Researcher: The starting design is a 78-residue minibinder: SERAKEFRKLARLINIHMRRIDRLKLPRLRELILAELREAIREAHEVIPEEEASEAARRFLRDAEEFADRIERELRRQ

Its target is an ankyrin repeat domain-containing protein from Actinomycetes: MSEPDSTSSEPVELRRRAARGDQDAIDELVELAGSRHDLDELRSFADAGSSDAVDILVELAGERGDRAELQRLAAAGSQDAADILEELDS

Backbone model:
């Protein structure tokens, strides 16, 4: 009897629900990506319209002083990124 | 000053946490972000002592604390 590995079963189910547009599943996946600092996945969610993913990316870029990332986030519409970038340049 | 820059950064994080809580529906996720919000508030108080804080900074932190208390109350009702 193949037990779905408990270590991976939750993400698989979450991804299936997210693919169907389940916003709660999307929110959980975004938070998981944030806790793992998975920048590629966070950027994918941000590109898909997740405001939470943008906010997490801004937080991480601000902590690191990553001006290039802050510039990209500001160009994509994040006022918080623009404000942080302005403060770094002051 | 470096402390003022750190405070403004923490204030932005506080705003970000509050917006995320407002967007999230799952109580588990709201509780997680609430804990991060309270930690950011505590850090902001440590960065600029109350006696040195401007009136605007004091009001901002009071408003953030009231937001956190309201969310905690809402979560207890569920």
């Amino acid at each position: 009897m193949s037990e779905p590995d408990s270590t991976s079963s939750e993400p698989v189910e979450l991804r299936r629900r997210a693919a169907r547009g389940d916003q709660d599943a999307i929110d959980e996946l975004v938070e998981l990506a944030g806790s793992r600092h998975d920048l590629d996945e966070l950027r994918s969610f941000a590109d898909a319209g997740s405001s939470d993913a943008v906010d997490i990316l801004v937080e991480l870029a601000g902590e690191r002083g990553d001006r290039a990332e802050l510039q990209r986030l500001a160009a994509a519409g994040s006022q918080d990124a623009a404000d942080i970038l302005e403060e770094l340049d002051s | 000053s470096e402390r003022a820059k750190e405070f403004r950064k923490l204030a932005r994080l506080i705003n970000i946490h509050m917006r995320r809580i407002d967007r999230l529906k799952l109580p588990r996720l709201r509780e997680l972000i609430l804990a991060e919000l309270r930690e950011a508030i505590r850090e902001a108080h440590e960065v600029i002592p109350e006696e040195e804080a401007s009136e605007a900074a004091r009001r901002f932190l009071r408003d953030a604390e009231e937001f956190a208390d309201r969310i905690e109350r809402e979560l207890r009702r569920q």

How does it sit?

Modeller: Against acidic helices. From binder helix 1, R8, R12, R19, R20 and R23 form salt bridges, while L13 and I16 add packing. The following loop and helix 2 meet target D24, D27, E28 and E31. All structures and outcomes here are computed, not measured.

Researcher: I'll name binder residues first, then their target partners. R12 bridges to E87 and packs against D83 and I84; K25 grazes D24. Suppose we introduce R12N and K25Y?

Modeller: Binding would probably weaken greatly, with no reliable pose. Both swaps remove positive charge facing acids, so either could be responsible.

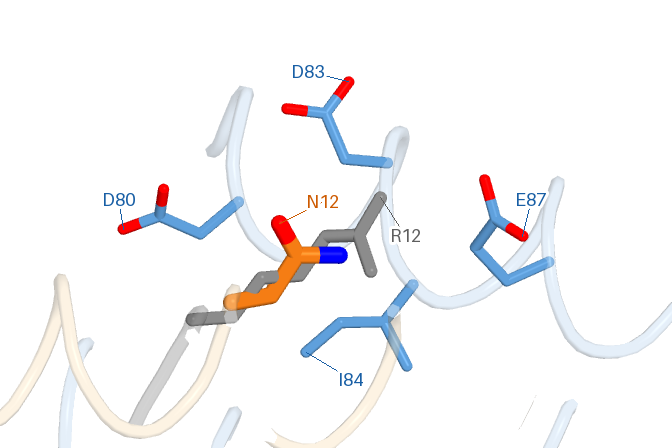
R12N near target D83, I84 and E87, with the old side chain gray, the new orange and target residues blue, as in every close-up. Dashes in these pictures mark polar contacts in a single prediction; a bond that most other predictions lack is treated as absent in the text.

Researcher: L32 rests against E31. Would L32P be expected to raise or lower binding?

Modeller: Lower it sharply, with no convincing complex. Proline probably disrupts helix 2.

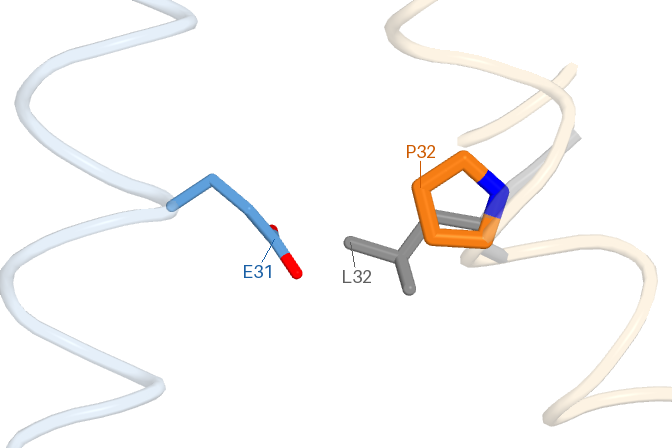
L32P overlaid on the earlier pose, near target E31.

Researcher: R19 bridges to D55 and D80; L29 lies against D27, E28 and E31. Is complex formation favoured by R19L with L29W?

Modeller: Strongly disfavoured, in the prediction, and the pose is uncertain. Leucine cannot form salt bridges, and tryptophan may crowd its site.

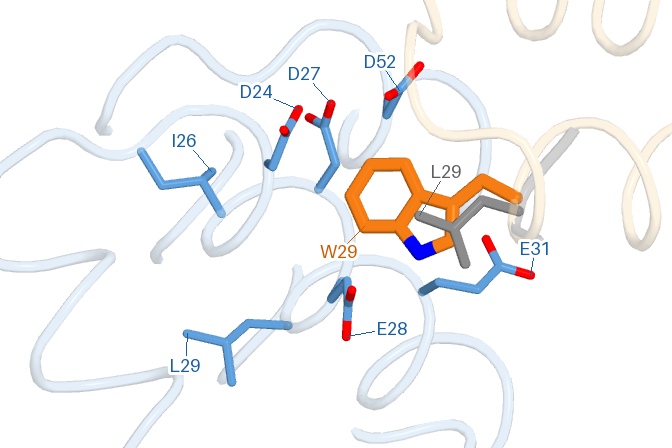
L29W overlaid on the earlier pose, near target D27, E28 and E31.

Researcher: K9 brushes G62; R20 bridges to E31 and packs against D55 and I56. Does K9Y with R20E gain or lose affinity?

Modeller: It loses much predicted affinity and any dependable pose. Glutamate among acids suggests repulsion, though K9Y may contribute.

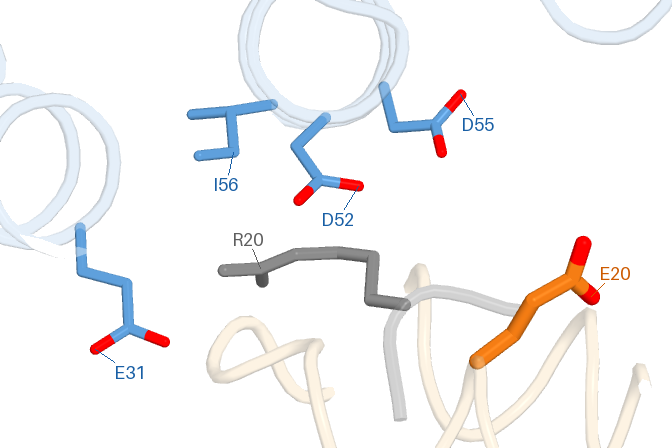
R20E near target E31, D52, D55 and I56.

Researcher: R23 bridges to D52 and D55 and touches S51; E36 sits near the like-charged E31. Does R23I with E36K lose affinity?

Modeller: Yes, heavily, by prediction, and no clear pose emerges. I suspect the loss of R23's charge, but the swaps aren't separated.

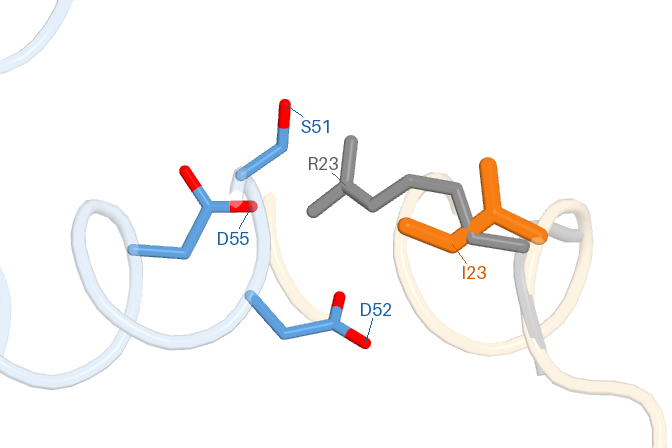
R23I overlaid on the earlier pose, near target S51, D52 and D55.

Researcher: Suppose R23M replaces that same arginine, alongside K5Q, where lysine skims E87 and S90?

Modeller: Binding would probably fall steeply, without a trustworthy pose. Methionine is long but uncharged, which again points tentatively to R23.

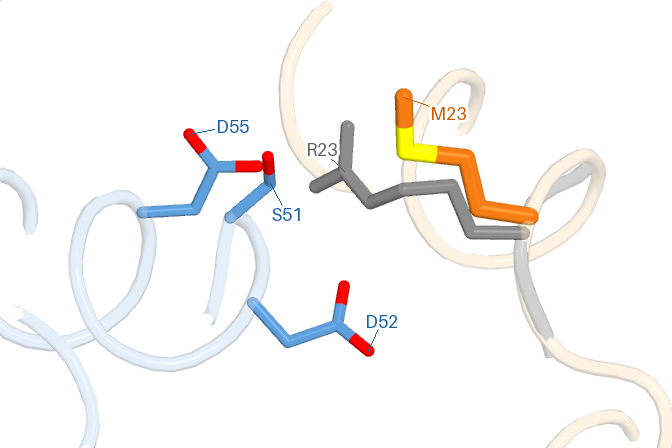
R23M overlaid on the earlier pose, near target S51, D52 and D55.

Researcher: R8 bridges to E87; loop residue L26 packs against D24 and E28. Would R8K with L26Q raise or lower binding?

Modeller: Raise it, most likely, so this becomes the incumbent, our best design so far. K8 keeps the bridge and packs against E87. Q26 retains its packing and hydrogen-bonds to D24's backbone, while R20 gains contact with D52. An amide plausibly suits this polar edge, though the pair shares the credit.

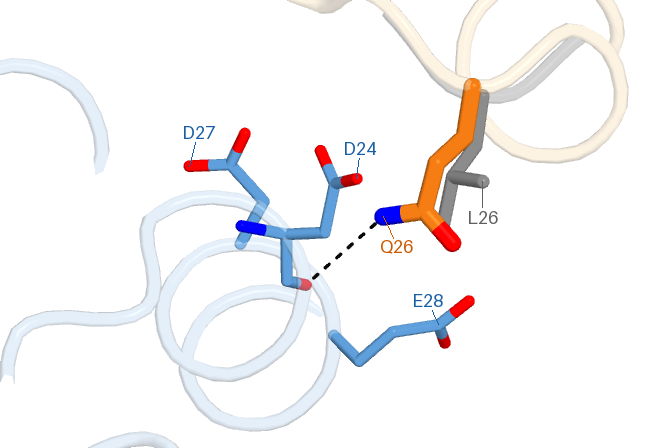
L26Q near target D24, D27 and E28.

Researcher: R19 pairs with D55 and D80; I33 just reaches E31. Is the complex favoured by R19Y with I33Y?

Modeller: Strongly disfavoured in the model, with no settled pose. Tyrosine's hydroxyl probably cannot replace arginine's charge, and bulk at 33 may also hurt.

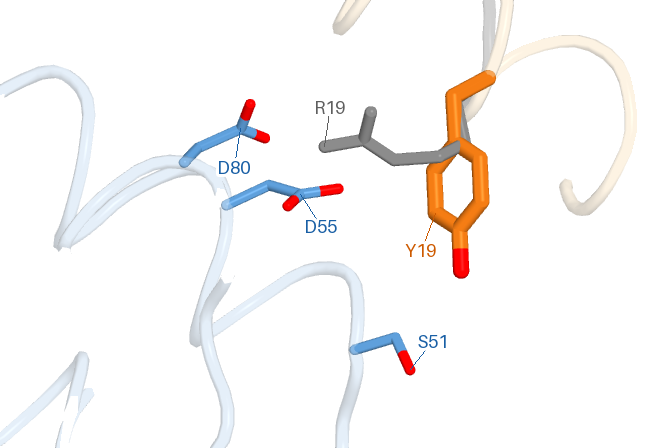
R19Y overlaid on the earlier pose, near target S51, D55 and D80.

Researcher: R77, in helix 3, has no lasting target contact. Does R77A gain or lose affinity?

Modeller: Neither; predicted affinity is about the same. Alanine makes no steady contact either, so this charge seems dispensable. The incumbent stays.

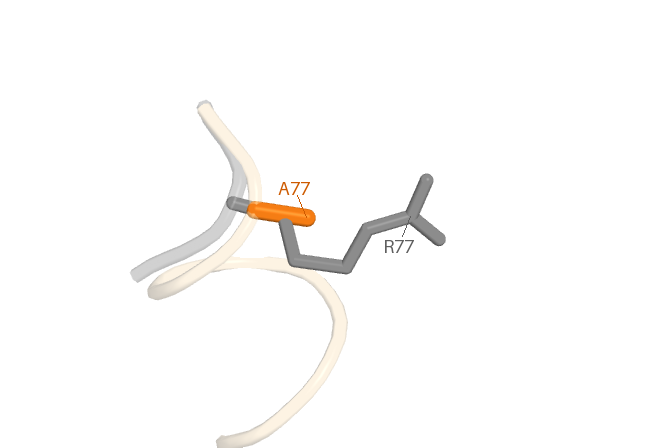
R77A, with no target residue close enough to draw.

Researcher: Binder R28 bridges to target E28. Does R28E lose affinity?

Modeller: Yes, a large loss is predicted. The bridge disappears, and R20 stops packing against D52. Attraction has presumably become repulsion.

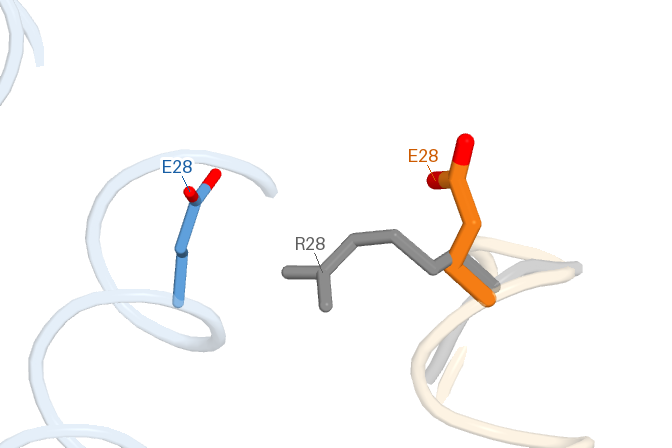
Binder R28E near target E28.

Researcher: Suppose we use R28K there, plus L29Y, where leucine contacts D27, E28 and E31?

Modeller: Binding would probably weaken. K28 keeps the bridge and R20 gains one to E59, but Y29 misses D27, K8 releases E87, and Q26 stops packing against D24. The binder may shift to accommodate the ring.

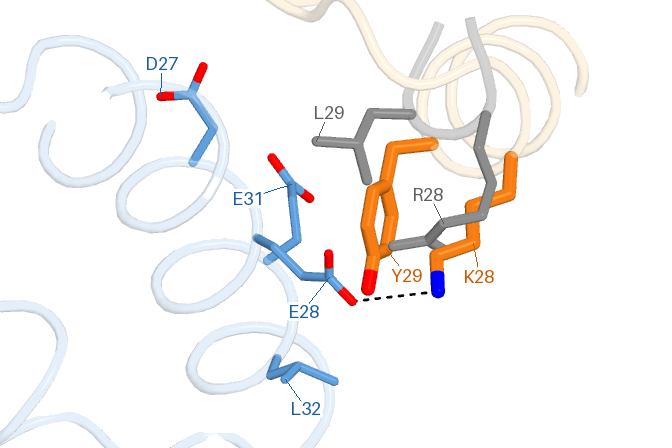
L29Y and R28K near target D27, E28 and E31.

Researcher: Would R19I alone, replacing the partner of D55 and D80, raise or lower binding against the incumbent?

Modeller: Lower it drastically, most likely, leaving no credible pose. This isolates R19, whose charge those aspartates apparently need.

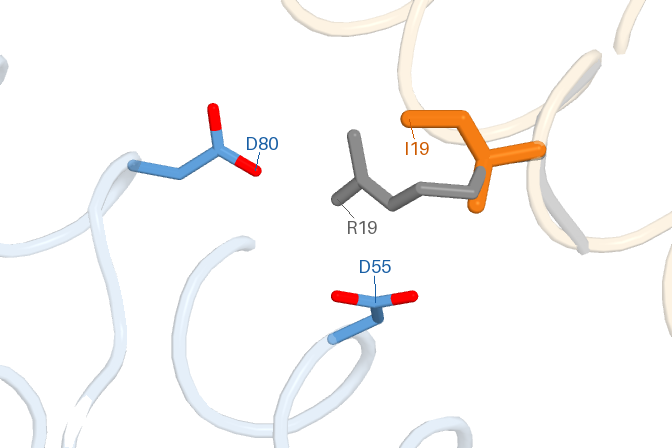
R19I overlaid on the earlier pose, near target D55 and D80.

Researcher: R12 now touches I84 and bridges to E87. Is the complex favoured by R12K?

Modeller: Strongly disfavoured computationally, with no reliable pose. Charge is preserved, so arginine's reach or its broad, hydrogen-bonding guanidinium group probably matters.

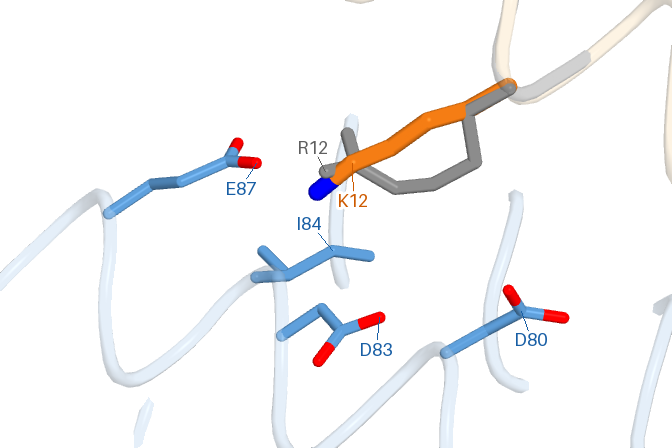
R12K overlaid on the earlier pose, near target D83, I84 and E87.

Researcher: R19 holds D55 and D80; R20 now bridges to E31 and D52 and packs against D52, D55 and I56. Does R19H with R20Y gain or lose affinity?

Modeller: It is predicted to lose a great deal, and cannot be placed confidently. Largely neutral rings probably leave this acidic cluster uncompensated.

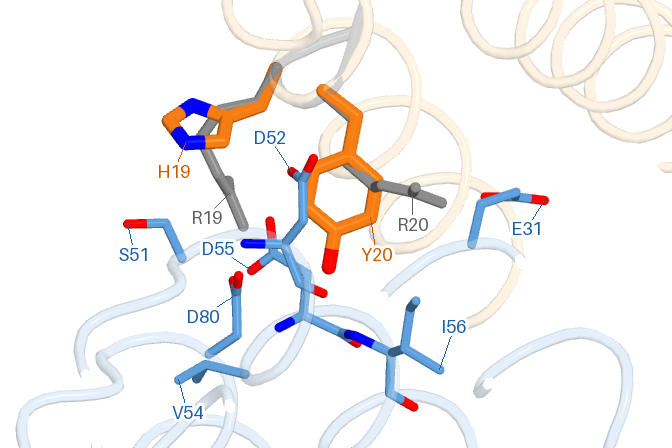
R19H and R20Y overlaid on the earlier pose, near target E31, D52, D55 and D80.

Researcher: I33 grazes E31; E36 currently has no steady partner. Does I33V with E36K lose affinity?

Modeller: No, it gains predicted affinity and becomes the incumbent. V33 makes no lasting contact and K36 only brushes E31, so contacts explain little. A more positive charge nearby may help. This also strengthens the suspicion that R23I caused the loss in its round with E36K.

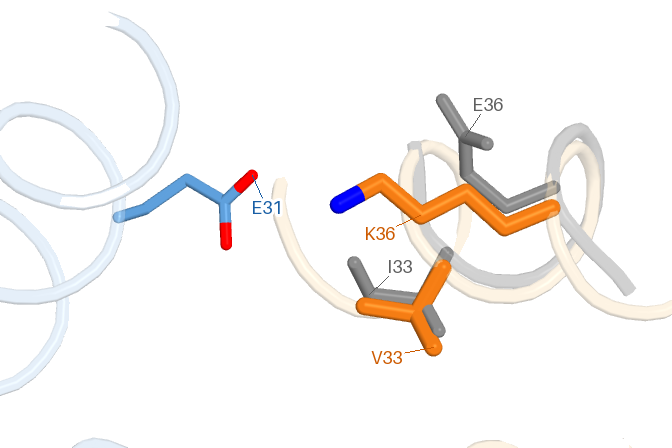
I33V and E36K near target E31.

Researcher: Suppose R20H alone replaces the arginine bridging E31 and D52?

Modeller: Binding would probably weaken. H20 hydrogen-bonds to E31 and packs against D52 and I56, while R12 gains a bridge to D83. That apparently cannot repay R20's lost salt bridges.

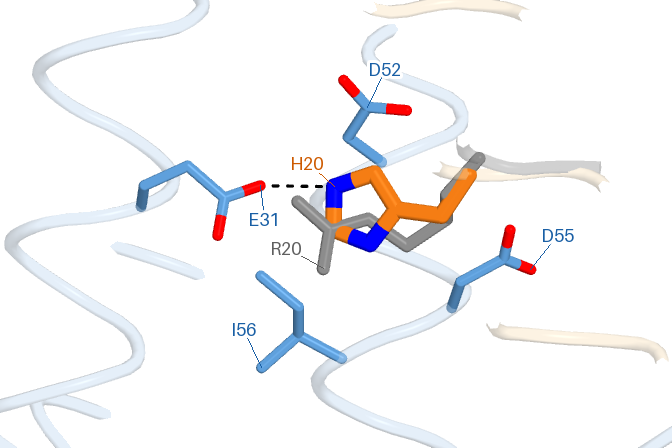
R20H near target E31, D52, D55 and I56.

Researcher: R23 still pairs with D52 and D55, and L29 lies against D27, E28 and E31. Would R23S with L29H raise or lower binding?

Modeller: Lower it greatly, most likely, with no convincing pose. Serine lacks reach and charge, though histidine may also fit poorly.

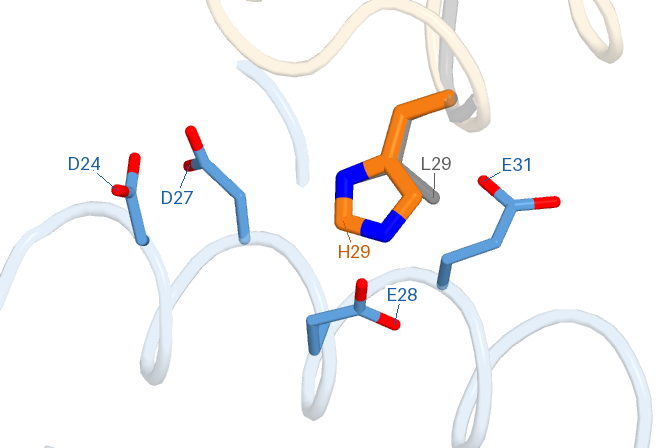
L29H overlaid on the earlier pose, near target D27, E28 and E31.

Researcher: H17, in helix 1, makes glancing contact with E59. Is the complex favoured by H17Y?

Modeller: Favoured, by prediction, making this the incumbent. Y17 hydrogen-bonds to E59 and packs against it. The longer side chain probably brings its hydroxyl within reach of the carboxylate.

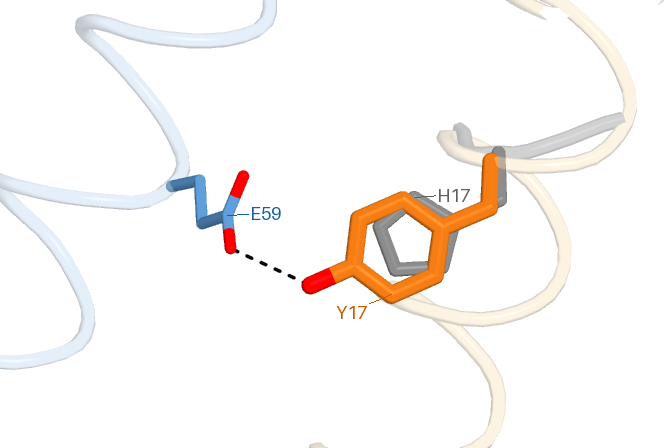
H17Y near target E59.

Researcher: L13 packs against E59; binder R28 bridges to target E28. Does L13H with R28K gain or lose affinity?

Modeller: It loses predicted affinity. K28 keeps the bridge, but H13 only skims E59 and E63. Lost packing is a plausible cause, although both rounds containing R28K fare worse, so lysine may contribute.

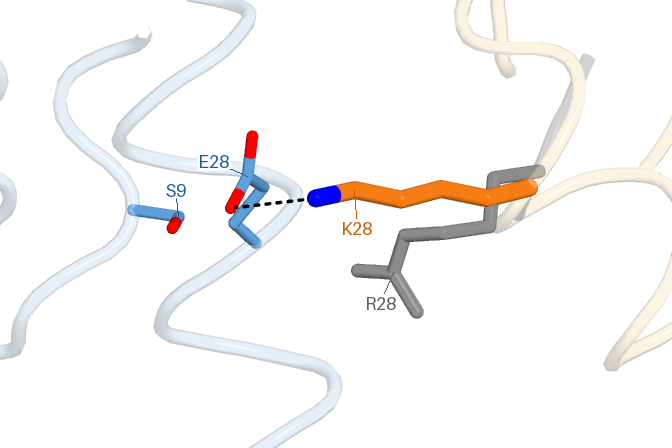
Binder R28K near target S9 and E28.

Researcher: Which design is best overall?

Modeller: The one carrying R8K, H17Y, L26Q, I33V and E36K: SERAKEFKKLARLINIYMRRIDRLKQPRLRELVLAKLREAIREAHEVIPEEEASEAARRFLRDAEEFADRIERELRRQ

Its predicted binding is far better than the start's, and its interface is confidently modelled. Here K25 bridges to target D24 and K36 to target E31, while K8 packs against target E87 without a salt bridge.

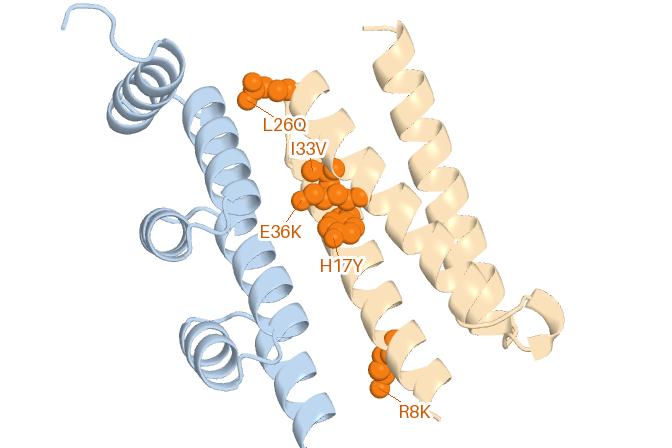
The final complex, target pale blue and binder pale orange, with side chains changed from the start as orange spheres.

Researcher: So what does this target want?

Modeller: The predictions favour positive charge placed directly against its acids. Keep binder arginines at 12 for target E87, 19 for D55 and D80, 20 for E31 and D52, and 28 for E28. R23, facing D52 and D55, also looks important, though it never changes alone.

Around them, the predictions favour tyrosine at 17 for target E59. The best design also has glutamine at 26, lysines at 8 and 36 and valine at 33, all introduced in pairs, and retains aliphatic packing at 13, 16 and 29. Avoid neutral or acidic replacements for the bridging arginines, lysine at 12 and proline at 32, and be wary of rings at 13 and 29.